# Designing an antibody Fv against Immunity protein 22

This site on Immunity protein 22 from Janthinobacterium poses a mixed chemical problem. Nonpolar side chains lie among acidic residues and exposed backbone, much of it in loops, so a binder must cover greasy surface without leaving polar groups buried and unpartnered. All structures and outcomes here are computed, not measured.

Target sequence: MAGSQSIVHVFACSGRFASWEALQAFLAPTYTADGDAVPSAFFLETGLTQYEPACLESAMLAAPAPLAQLLDGVSYGDSWLARAGADADAQGVLADTSVCVFAPNQLAHPQRSSLHYVGSYAYVIA

Starting Fv: VH: QVQLQESGPGLVKPSQTLSLTCSFSGFSFYGNFIKIGWIRQPSGKGLEWLAYIDGSGSTVYNPSLKSRLTISKDTSKNQVSLKITSVTAADTAVYFCARIAVILFNYWGQGTLVTVSS VL: DIQMTQSTSSLSASVGDRVTITCRASQRIDNYLAWYQQKPGKAVKLLIYYASNLASGVPSRFSGSGSGTDYTLTISSLQQEDFATYFCQQLYSTPWTFGQGTKLEIK

Co-folded model of the target and the binder:
Amino acid sequence: MAGSQSIVHVFACSGRFASWEALQAFLAPTYTADGDAVPSAFFLETGLTQYEPACLESAMLAAPAPLAQLLDGVSYGDSWLARAGADADAQGVLADTSVCVFAPNQLAHPQRSSLHYVGSYAYVIA
Amino acid sequence: QVQLQESGPGLVKPSQTLSLTCSFSGFSFYGNFIKIGWIRQPSGKGLEWLAYIDGSGSTVYNPSLKSRLTISKDTSKNQVSLKITSVTAADTAVYFCARIAVILFNYWGQGTLVTVSS
Amino acid sequence: DIQMTQSTSSLSASVGDRVTITCRASQRIDNYLAWYQQKPGKAVKLLIYYASNLASGVPSRFSGSGSGTDYTLTISSLQQEDFATYFCQQLYSTPWTFGQGTKLEIK
């Protein structure tokens, strides 16, 4: 990826997380009493090397829906959501949960996630 | 249209708690897609980011000030609040709120001056 | 924390001049950098995001360049309304930090 273009990684799942808090616990690192970071399950499975929570966007719905509904209002979505939605539809995705990982967060192995990996998309910051 | 407006006490005495409110309009504030944060600027000095909160209530603080800061929201009023405890003259600054998207502080309020003085 | 340094605190120029303002990060920030304009009594205005992208409504005489740790804001032909203070900001990691500012003054 050249430095002039930013990539978002898109994940989806259904029926996996009982609450917003359970989803955030899967995504976010925790800290020991001494302040040492403990990587999240998501960190470990995808090879996330830096955690900037402002650049990680999630959504949950009460029932599964097409990805485009789940991602309504996502950052810079006008430049990439149509492509991601089309891919998800072709993949047969109906989901109650989504995760979007924006730069500067980077994933070494997004395909290794236990979440369904929809794809990666270049986006325009408008 | 996106708007943010700060309001604050103007004058606060040392050791008291400084309370600020950001009132916003023109966008949805749900989930973690959009964040609202606070930035301050002491007179003649640079800008310092303090904290943000997202629509889900998740918060992130500048570690240098974390023990004294509390950011919160009232979704029904379209408001985000910041409290700074145990203030000193070093907390005298213009305080701004801003809307934050991924890697972008795209809308700022006009700022409100808070002076900490005996 | 990533330190942002604007080595020039003040710069004098005339209308029509080409002006460059520089900003250096203490580590690589890989274009996660914004430029802002600040005038007394007015809201802070975003000029450039992601190092080189012009924000909506900003005149085309403004441009940004750079990579890694070294970044530049350029005004190709200075106008009267461009006399202001200019700040860079890194958005690579929290805490998000700003340069100290460069005040652009009329010569």
């Amino acid at each position: 990826m050249a430095g002039s273009q930013s990539i978002v990684h898109v994940f989806a799942c259904s029926g996996r997380f009982a609450s917003w808090e359970a989803l955030q616990a899967f995504l976010a690192p925790t800290y020991t009493a001494d302040g040492d970071a403990v990587p999240s399950a998501f960190f470990l499975e995808t090879g996330l090397t830096q955690y900037e929570p402002a650049c990680l966007e999630s959504a949950m719905l009460a029932a599964p829906a097409p990805l485009a509904q789940l991602l309504d209002g996502v950052s810079y979505g006008d430049s990439w959501l149509a492509r991601a939605g089309a891919d998800a539809d072709a993949q047969g995705v109906l989901a109650d949960t989504s995760v979007c990982v924006f730069a500067p967060n980077q994933l070494a192995h997004p395909q290794r996630s236990s979440l369904h990996y929809v794809g990666s998309y270049a986006y325009v910051i408008a | 249209q996106v708007q943010l407006q700060e309001s604050g006490p103007g004058l606060v005495k040392p050791s008291q708690t400084l309370s600020l409110t950001c009132s916003f309009s023109g966008f949805s504030f749900y989930g973690n897609f959009i964040k609202i944060g606070w930035i301050r600027q002491p007179s003649g000095k640079g800008l310092e980011w303090l904290a943000y909160i997202d629509g889900s209530g998740s918060t992130v603080y500048n570690p240098s000030l974390k023990s004294r800061l509390t950011i919160s929201k009232d979704t029904s009023k379209n408001q985000v609040s910041l409290k700074i405890t145990s203030v000193t003259a070093a907390d005298t600054a213009v305080y701004f709120c801003a809307r934050i998207a991924v890697i972008l502080f795209n809308y700022w309020g006009q700022g409100t001056l808070v002076t900490v003085s005996s | 924390d990533i330190q942002m340094t604007q080595s020039t605190s003040s710069l004098s120029a005339s209308v029509g001049d080409r002006v460059t303002i520089t900003c250096r990060a203490s580590q690589r920030i890989d274009n996660y950098l914004a430029w802002y304009q600040q005038k007394p009594g007015k809201a802070v205005k975003l000029l450039i995001y992601y190092a080189s992208n012009l924000a909506s409504g900003v005149p085309s005489r403004f441009s940004g360049s750079g990579s890694g740790t070294d970044y530049t804001l350029t005004i190709s032909s200075l106008q009267q309304e461009d006399f202001a203070t200019y700040f860079c900001q890194q958005l690579y990691s929290t805490p998000w930090t700003f340069g100290q500012g460069t005040k652009l003054e009329i010569k």

Binder residues carry HC or LC for the heavy or light chain, and unmarked residues belong to the target. Numbering is sequential along each chain. Each variant is built on, and compared with, the best design so far, called the reference.

Variant 1. After HC Asn32Asp and HC Tyr52Asn, the predicted interface is plausibly far less stable. In the reference, HC Asn32 in CDR-H1 hydrogen-bonds to the backbone of Leu56 and Ser58, and HC Tyr52 in CDR-H2 to that of Ala54. The variant has no reliable pose. Aspartate lacks an amide donor and asparagine lacks tyrosine's reach, so either mutation could be responsible.

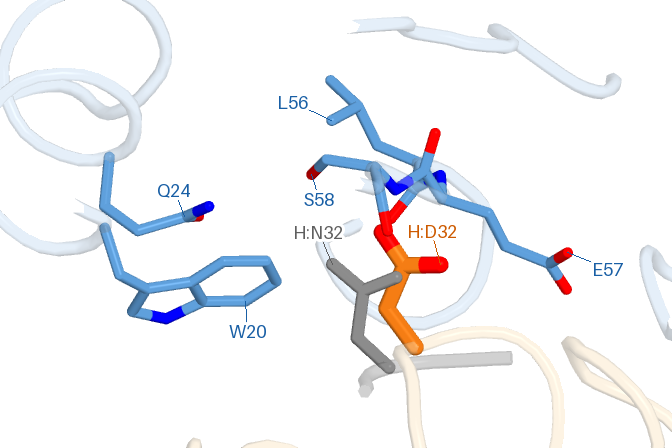
HC Asn32Asp near Trp20, Leu56, Glu57 and Ser58, with the old side chain gray, the new one orange and target residues blue. The close-ups each come from a single predicted structure, whose polar contacts are dashed; the description keeps to bonds found in a majority of the models.

Variant 2. With HC Phe33Trp and LC Tyr32Val, modelled binding appears greatly diminished. HC Phe33 in CDR-H1 normally nestles among Glu57, Ala59, Leu71, Gly73 and Val74, while LC Tyr32 in CDR-L1 covers Ala103 and Pro104. No dependable pose emerges, so crowding by tryptophan and poor coverage by valine both remain conjectures.

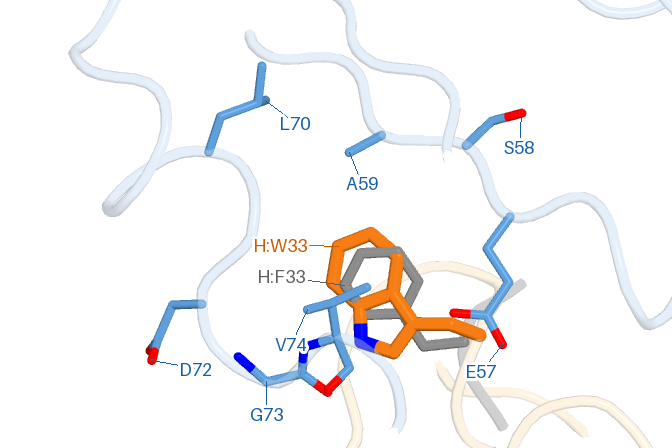
HC Phe33Trp beside Glu57, Ala59, Gly73 and Val74.

Variant 3. For LC Tyr32Glu, the direction of predicted binding is sharply downward. The variant cannot be placed confidently on the target. Ala103 and Pro104 offer nonpolar surface, which probably suits a flat ring much better than a carboxylate that must shed water to approach.

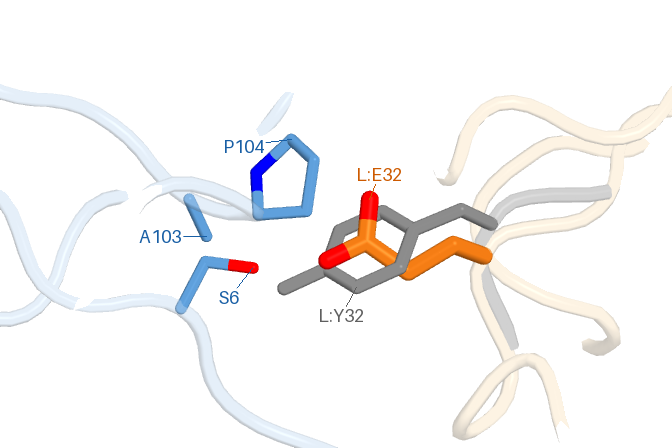
LC Tyr32Glu beside Ser6, Ala103 and Pro104.

Variant 4. For LC Tyr49Leu with LC Tyr50Trp, the computed verdict is a severely impaired binder. Both tyrosines, one in the framework and one in CDR-L2, rest against Ile125 in the reference. Reshaping the pair may spoil that fit, but the new pose is uncertain and the two effects cannot be separated.

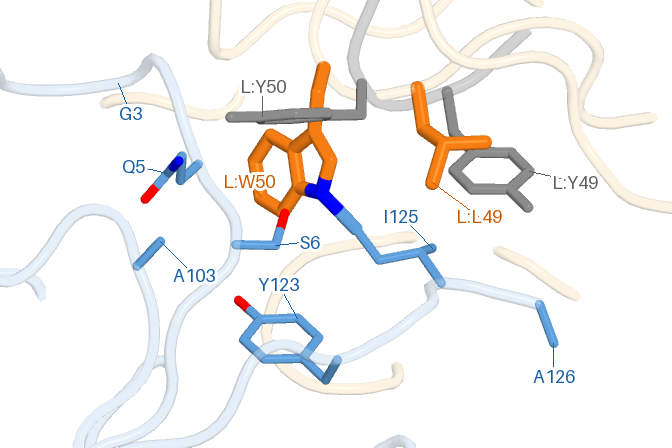
LC Tyr49Leu and LC Tyr50Trp near Tyr123, Ile125 and Ala126.

Variant 5. With LC Tyr32His and LC Tyr92Arg, the modelled interaction roughly keeps the strength of the reference. Histidine still lies against Pro104, suggesting that a smaller ring can serve. In CDR-L3, arginine gives up tyrosine's hydrogen bonds to Gln50, and LC Thr94 loses its side-chain bond to Glu52. New packing of HC Tyr30 against Asp72 and HC Ile103 against Cys55 may compensate. Neither mutation is kept.

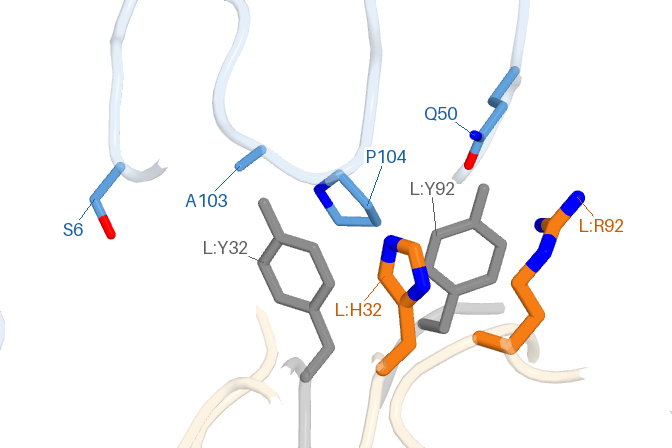
LC Tyr32His and LC Tyr92Arg with Gln50, Ala103 and Pro104.

Variant 6. If HC Phe33Tyr and LC Tyr32Gly are made, the Fv is expected to bind worse. The first adds a hydroxyl in largely nonpolar surroundings, and the second removes the ring covering Pro104. Either could hurt, and no trustworthy pose is available to distinguish them.

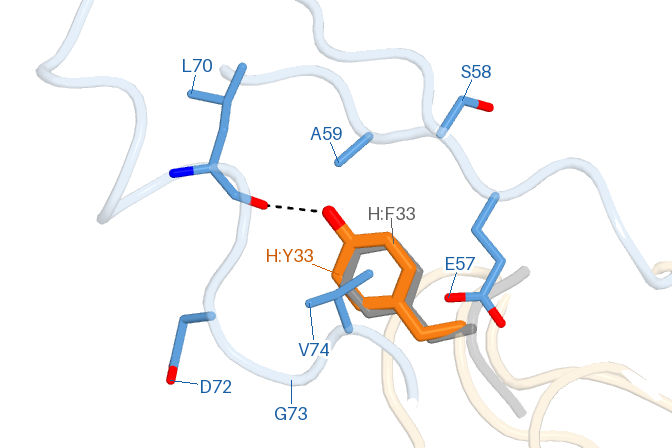
HC Phe33Tyr beside Glu57, Ala59, Gly73 and Val74.

Variant 7. After HC Val60Asn, the computed interface is plausibly much less stable. This CDR-H2 valine has no consistent contact with the target, and the variant's pose is unresolved, so contacts do not explain the loss. An effect on the antibody's own conformation is possible.

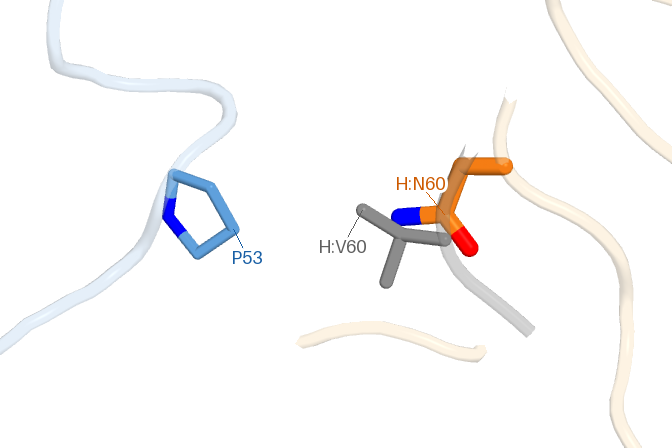
HC Val60Asn shown with Pro53.

Variant 8. In the presence of LC Ser93Leu, predicted binding appears strongly diminished. The small CDR-L3 serine sits against Glu52. A bulky hydrocarbon may crowd that carboxylate or screen it from water, although there is no reliable pose to confirm this.

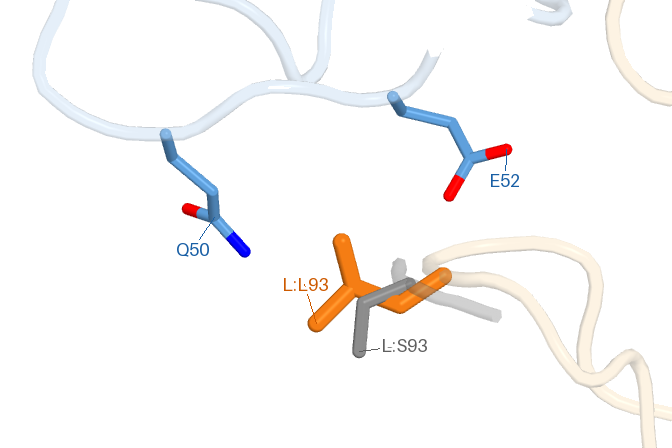
LC Ser93Leu beside Gln50 and Glu52.

Variant 9. For HC Asn32His with LC Leu91Ile, the direction of predicted binding is upward. Histidine stays against Trp20 but loses asparagine's bonds to the target backbone, while LC Ile91, like the leucine, only grazes Pro104. Elsewhere, HC Tyr30 gains packing and a hydrogen bond with Asp72, and HC Ile103 meets Pro104. The benefit may therefore be indirect, and neither mutation alone can claim it. Both enter the reference.

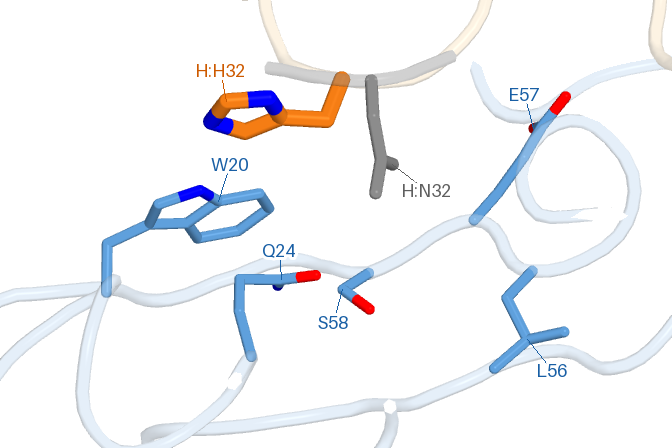
HC Asn32His near Trp20, Leu56, Glu57 and Ser58.

Variant 10. For LC Tyr49Thr, the computed verdict is an improved binder. Threonine keeps the contact with Ile125. In CDR-H3, the backbone of HC Val102 gains a hydrogen bond to Ser75, while LC Thr94 loses its side-chain bond to Glu52. The smaller residue perhaps lets the Fv seat more comfortably. The mutation is carried forward.

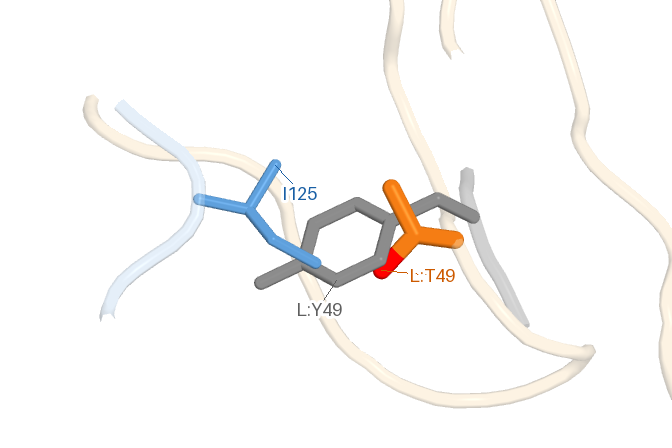
LC Tyr49Thr beside Ile125.

Variant 11. With HC His32Ser and HC Phe33Trp, the modelled interaction loses a great deal of strength against the reference. No convincing pose is found. Serine offers Trp20 less surface, and tryptophan may overfill the space by Ala59 and Val74. Both variants carrying this tryptophan fare badly, which is suggestive, but neither isolates it.

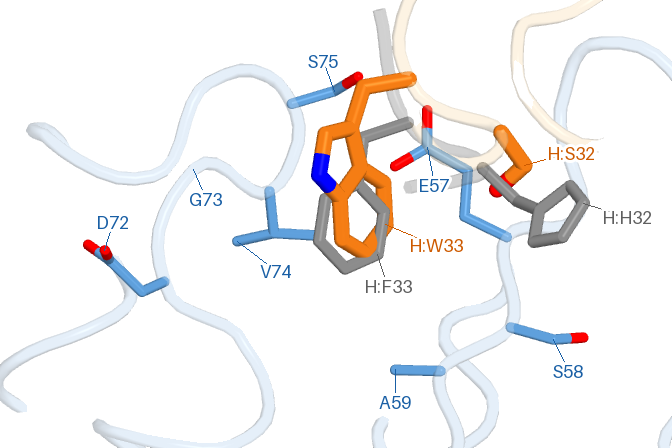
HC His32Ser and HC Phe33Trp near Glu57, Ser58, Ala59 and Val74.

Variant 12. If HC Tyr30Glu and LC Thr94Glu are made, the Fv is expected to bind far worse. The pose changes, and HC Glu30 in CDR-H1 retains none of tyrosine's contacts with Asp72. LC Glu94 keeps the backbone hydrogen bond to Glu52 but brings its own negative charge close to that residue. Repulsion plausibly contributes at either site.

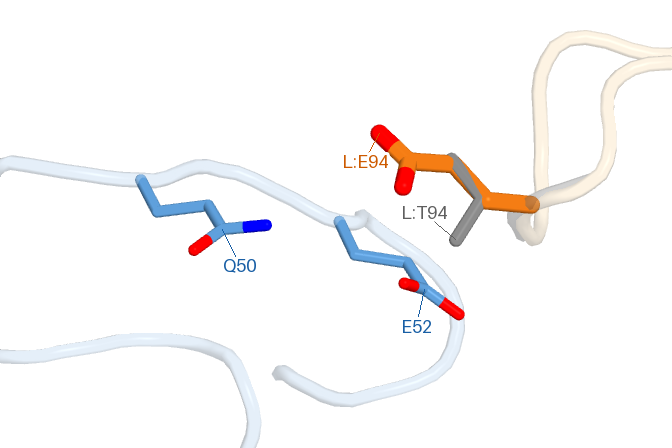
LC Thr94Glu beside Gln50 and Glu52.

Variant 13. After HC His32Asn and HC Val102Ala, the predicted interface is plausibly more stable. The restored asparagine touches Trp20 and Glu57 and bonds to the Ser58 backbone. Alanine keeps Tyr76 but releases Cys55, Ser75 and the target's Phe102. The pose shifts: HC Tyr30 leaves Asp72, HC Tyr52 engages Ala54, and HC Ser56 meets Trp20. Less bulk in CDR-H3 may let CDR-H2 settle closer, though the mutations are not tested separately. Both are kept.

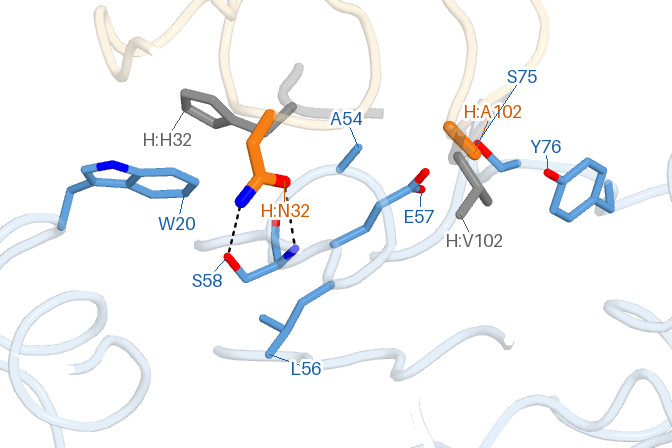
HC His32Asn and HC Val102Ala with Trp20, Glu57, Ser58 and Tyr76.

Variant 14. In the presence of LC Asp30Glu, modelled binding appears essentially unaffected. The CDR-L1 aspartate has no persistent target contact, and the longer glutamate merely brushes Ser4, as might be expected of a conservative change at the rim. The reference stands.

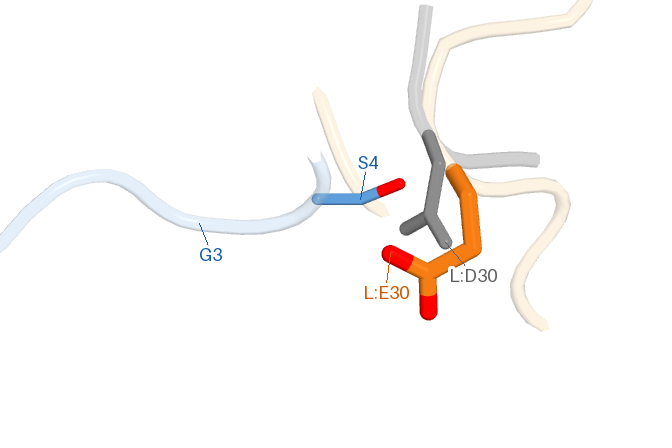
LC Asp30Glu near Gly3 and Ser4.

Variant 15. For LC Tyr50Phe, the direction of predicted binding is steeply downward. The ring still meets Ile125, yet HC Tyr52 loses its hold on Ala54 and HC Leu104 parts from Ala126. The missing hydroxyl has no identified target partner, so local contacts do not explain the loss. It may help maintain the overall seating. The mutation is dropped.

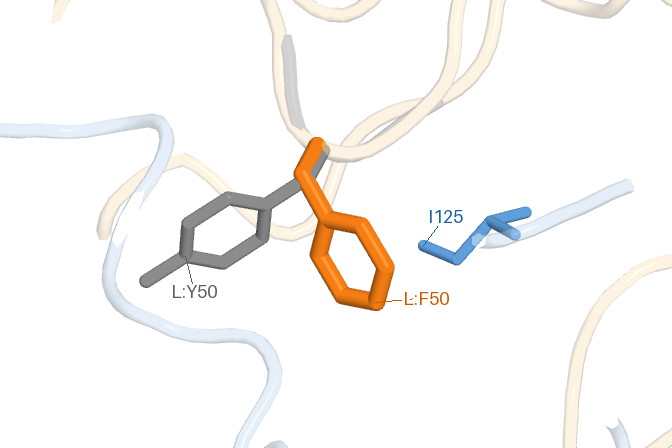
LC Tyr50Phe beside Ile125.

The best design overall is variant 13, predicted to bind far better than the start and modelled with a confident interface. It carries HC Val102Ala, LC Tyr49Thr and LC Leu91Ile, with HC Asn32 restored.

Final Fv: VH: QVQLQESGPGLVKPSQTLSLTCSFSGFSFYGNFIKIGWIRQPSGKGLEWLAYIDGSGSTVYNPSLKSRLTISKDTSKNQVSLKITSVTAADTAVYFCARIAAILFNYWGQGTLVTVSS VL: DIQMTQSTSSLSASVGDRVTITCRASQRIDNYLAWYQQKPGKAVKLLITYASNLASGVPSRFSGSGSGTDYTLTISSLQQEDFATYFCQQIYSTPWTFGQGTKLEIK

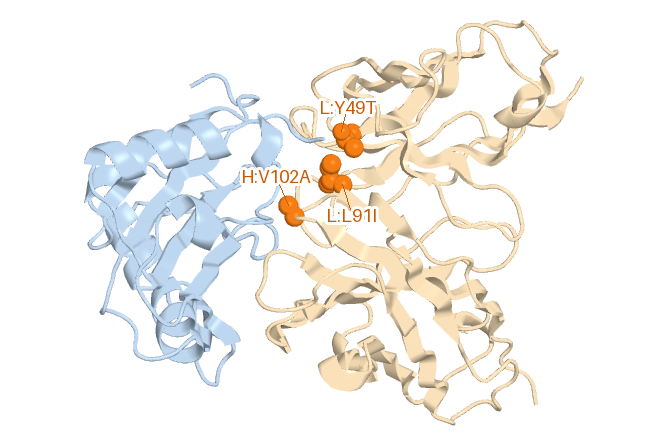
The final complex, with the target pale blue, the binder pale orange and side chains that differ from the start as orange spheres.

What does this target want from a binder? The predictions favor rings on its nonpolar patches and hydrogen bonds to its exposed backbone. HC Phe33 covers the patch around Ala59 and Val74, LC Tyr32 and LC Tyr92 cover Pro104, and LC Trp96 meets Ala54. LC Tyr50, best left with its hydroxyl, joins HC Leu104 against Ile125. Backbone bonds run from HC Asn32 to Ser58, from HC Lys35 and HC Tyr52 to Ala54, and from LC Thr49 and LC Asn53 to Ile125.

Between these anchors, the predictions favor compact side chains: LC Thr49, LC Ser93 beside Glu52 and, less certainly, HC Ala102 against Tyr76. They disfavor glutamate in place of LC Tyr32, leucine in place of LC Ser93, and asparagine in place of HC Val60, even though that valine lacks a steady contact. Paired mutations also caution against enlarging HC Phe33 or adding acids near Glu52, Glu57 and Asp72.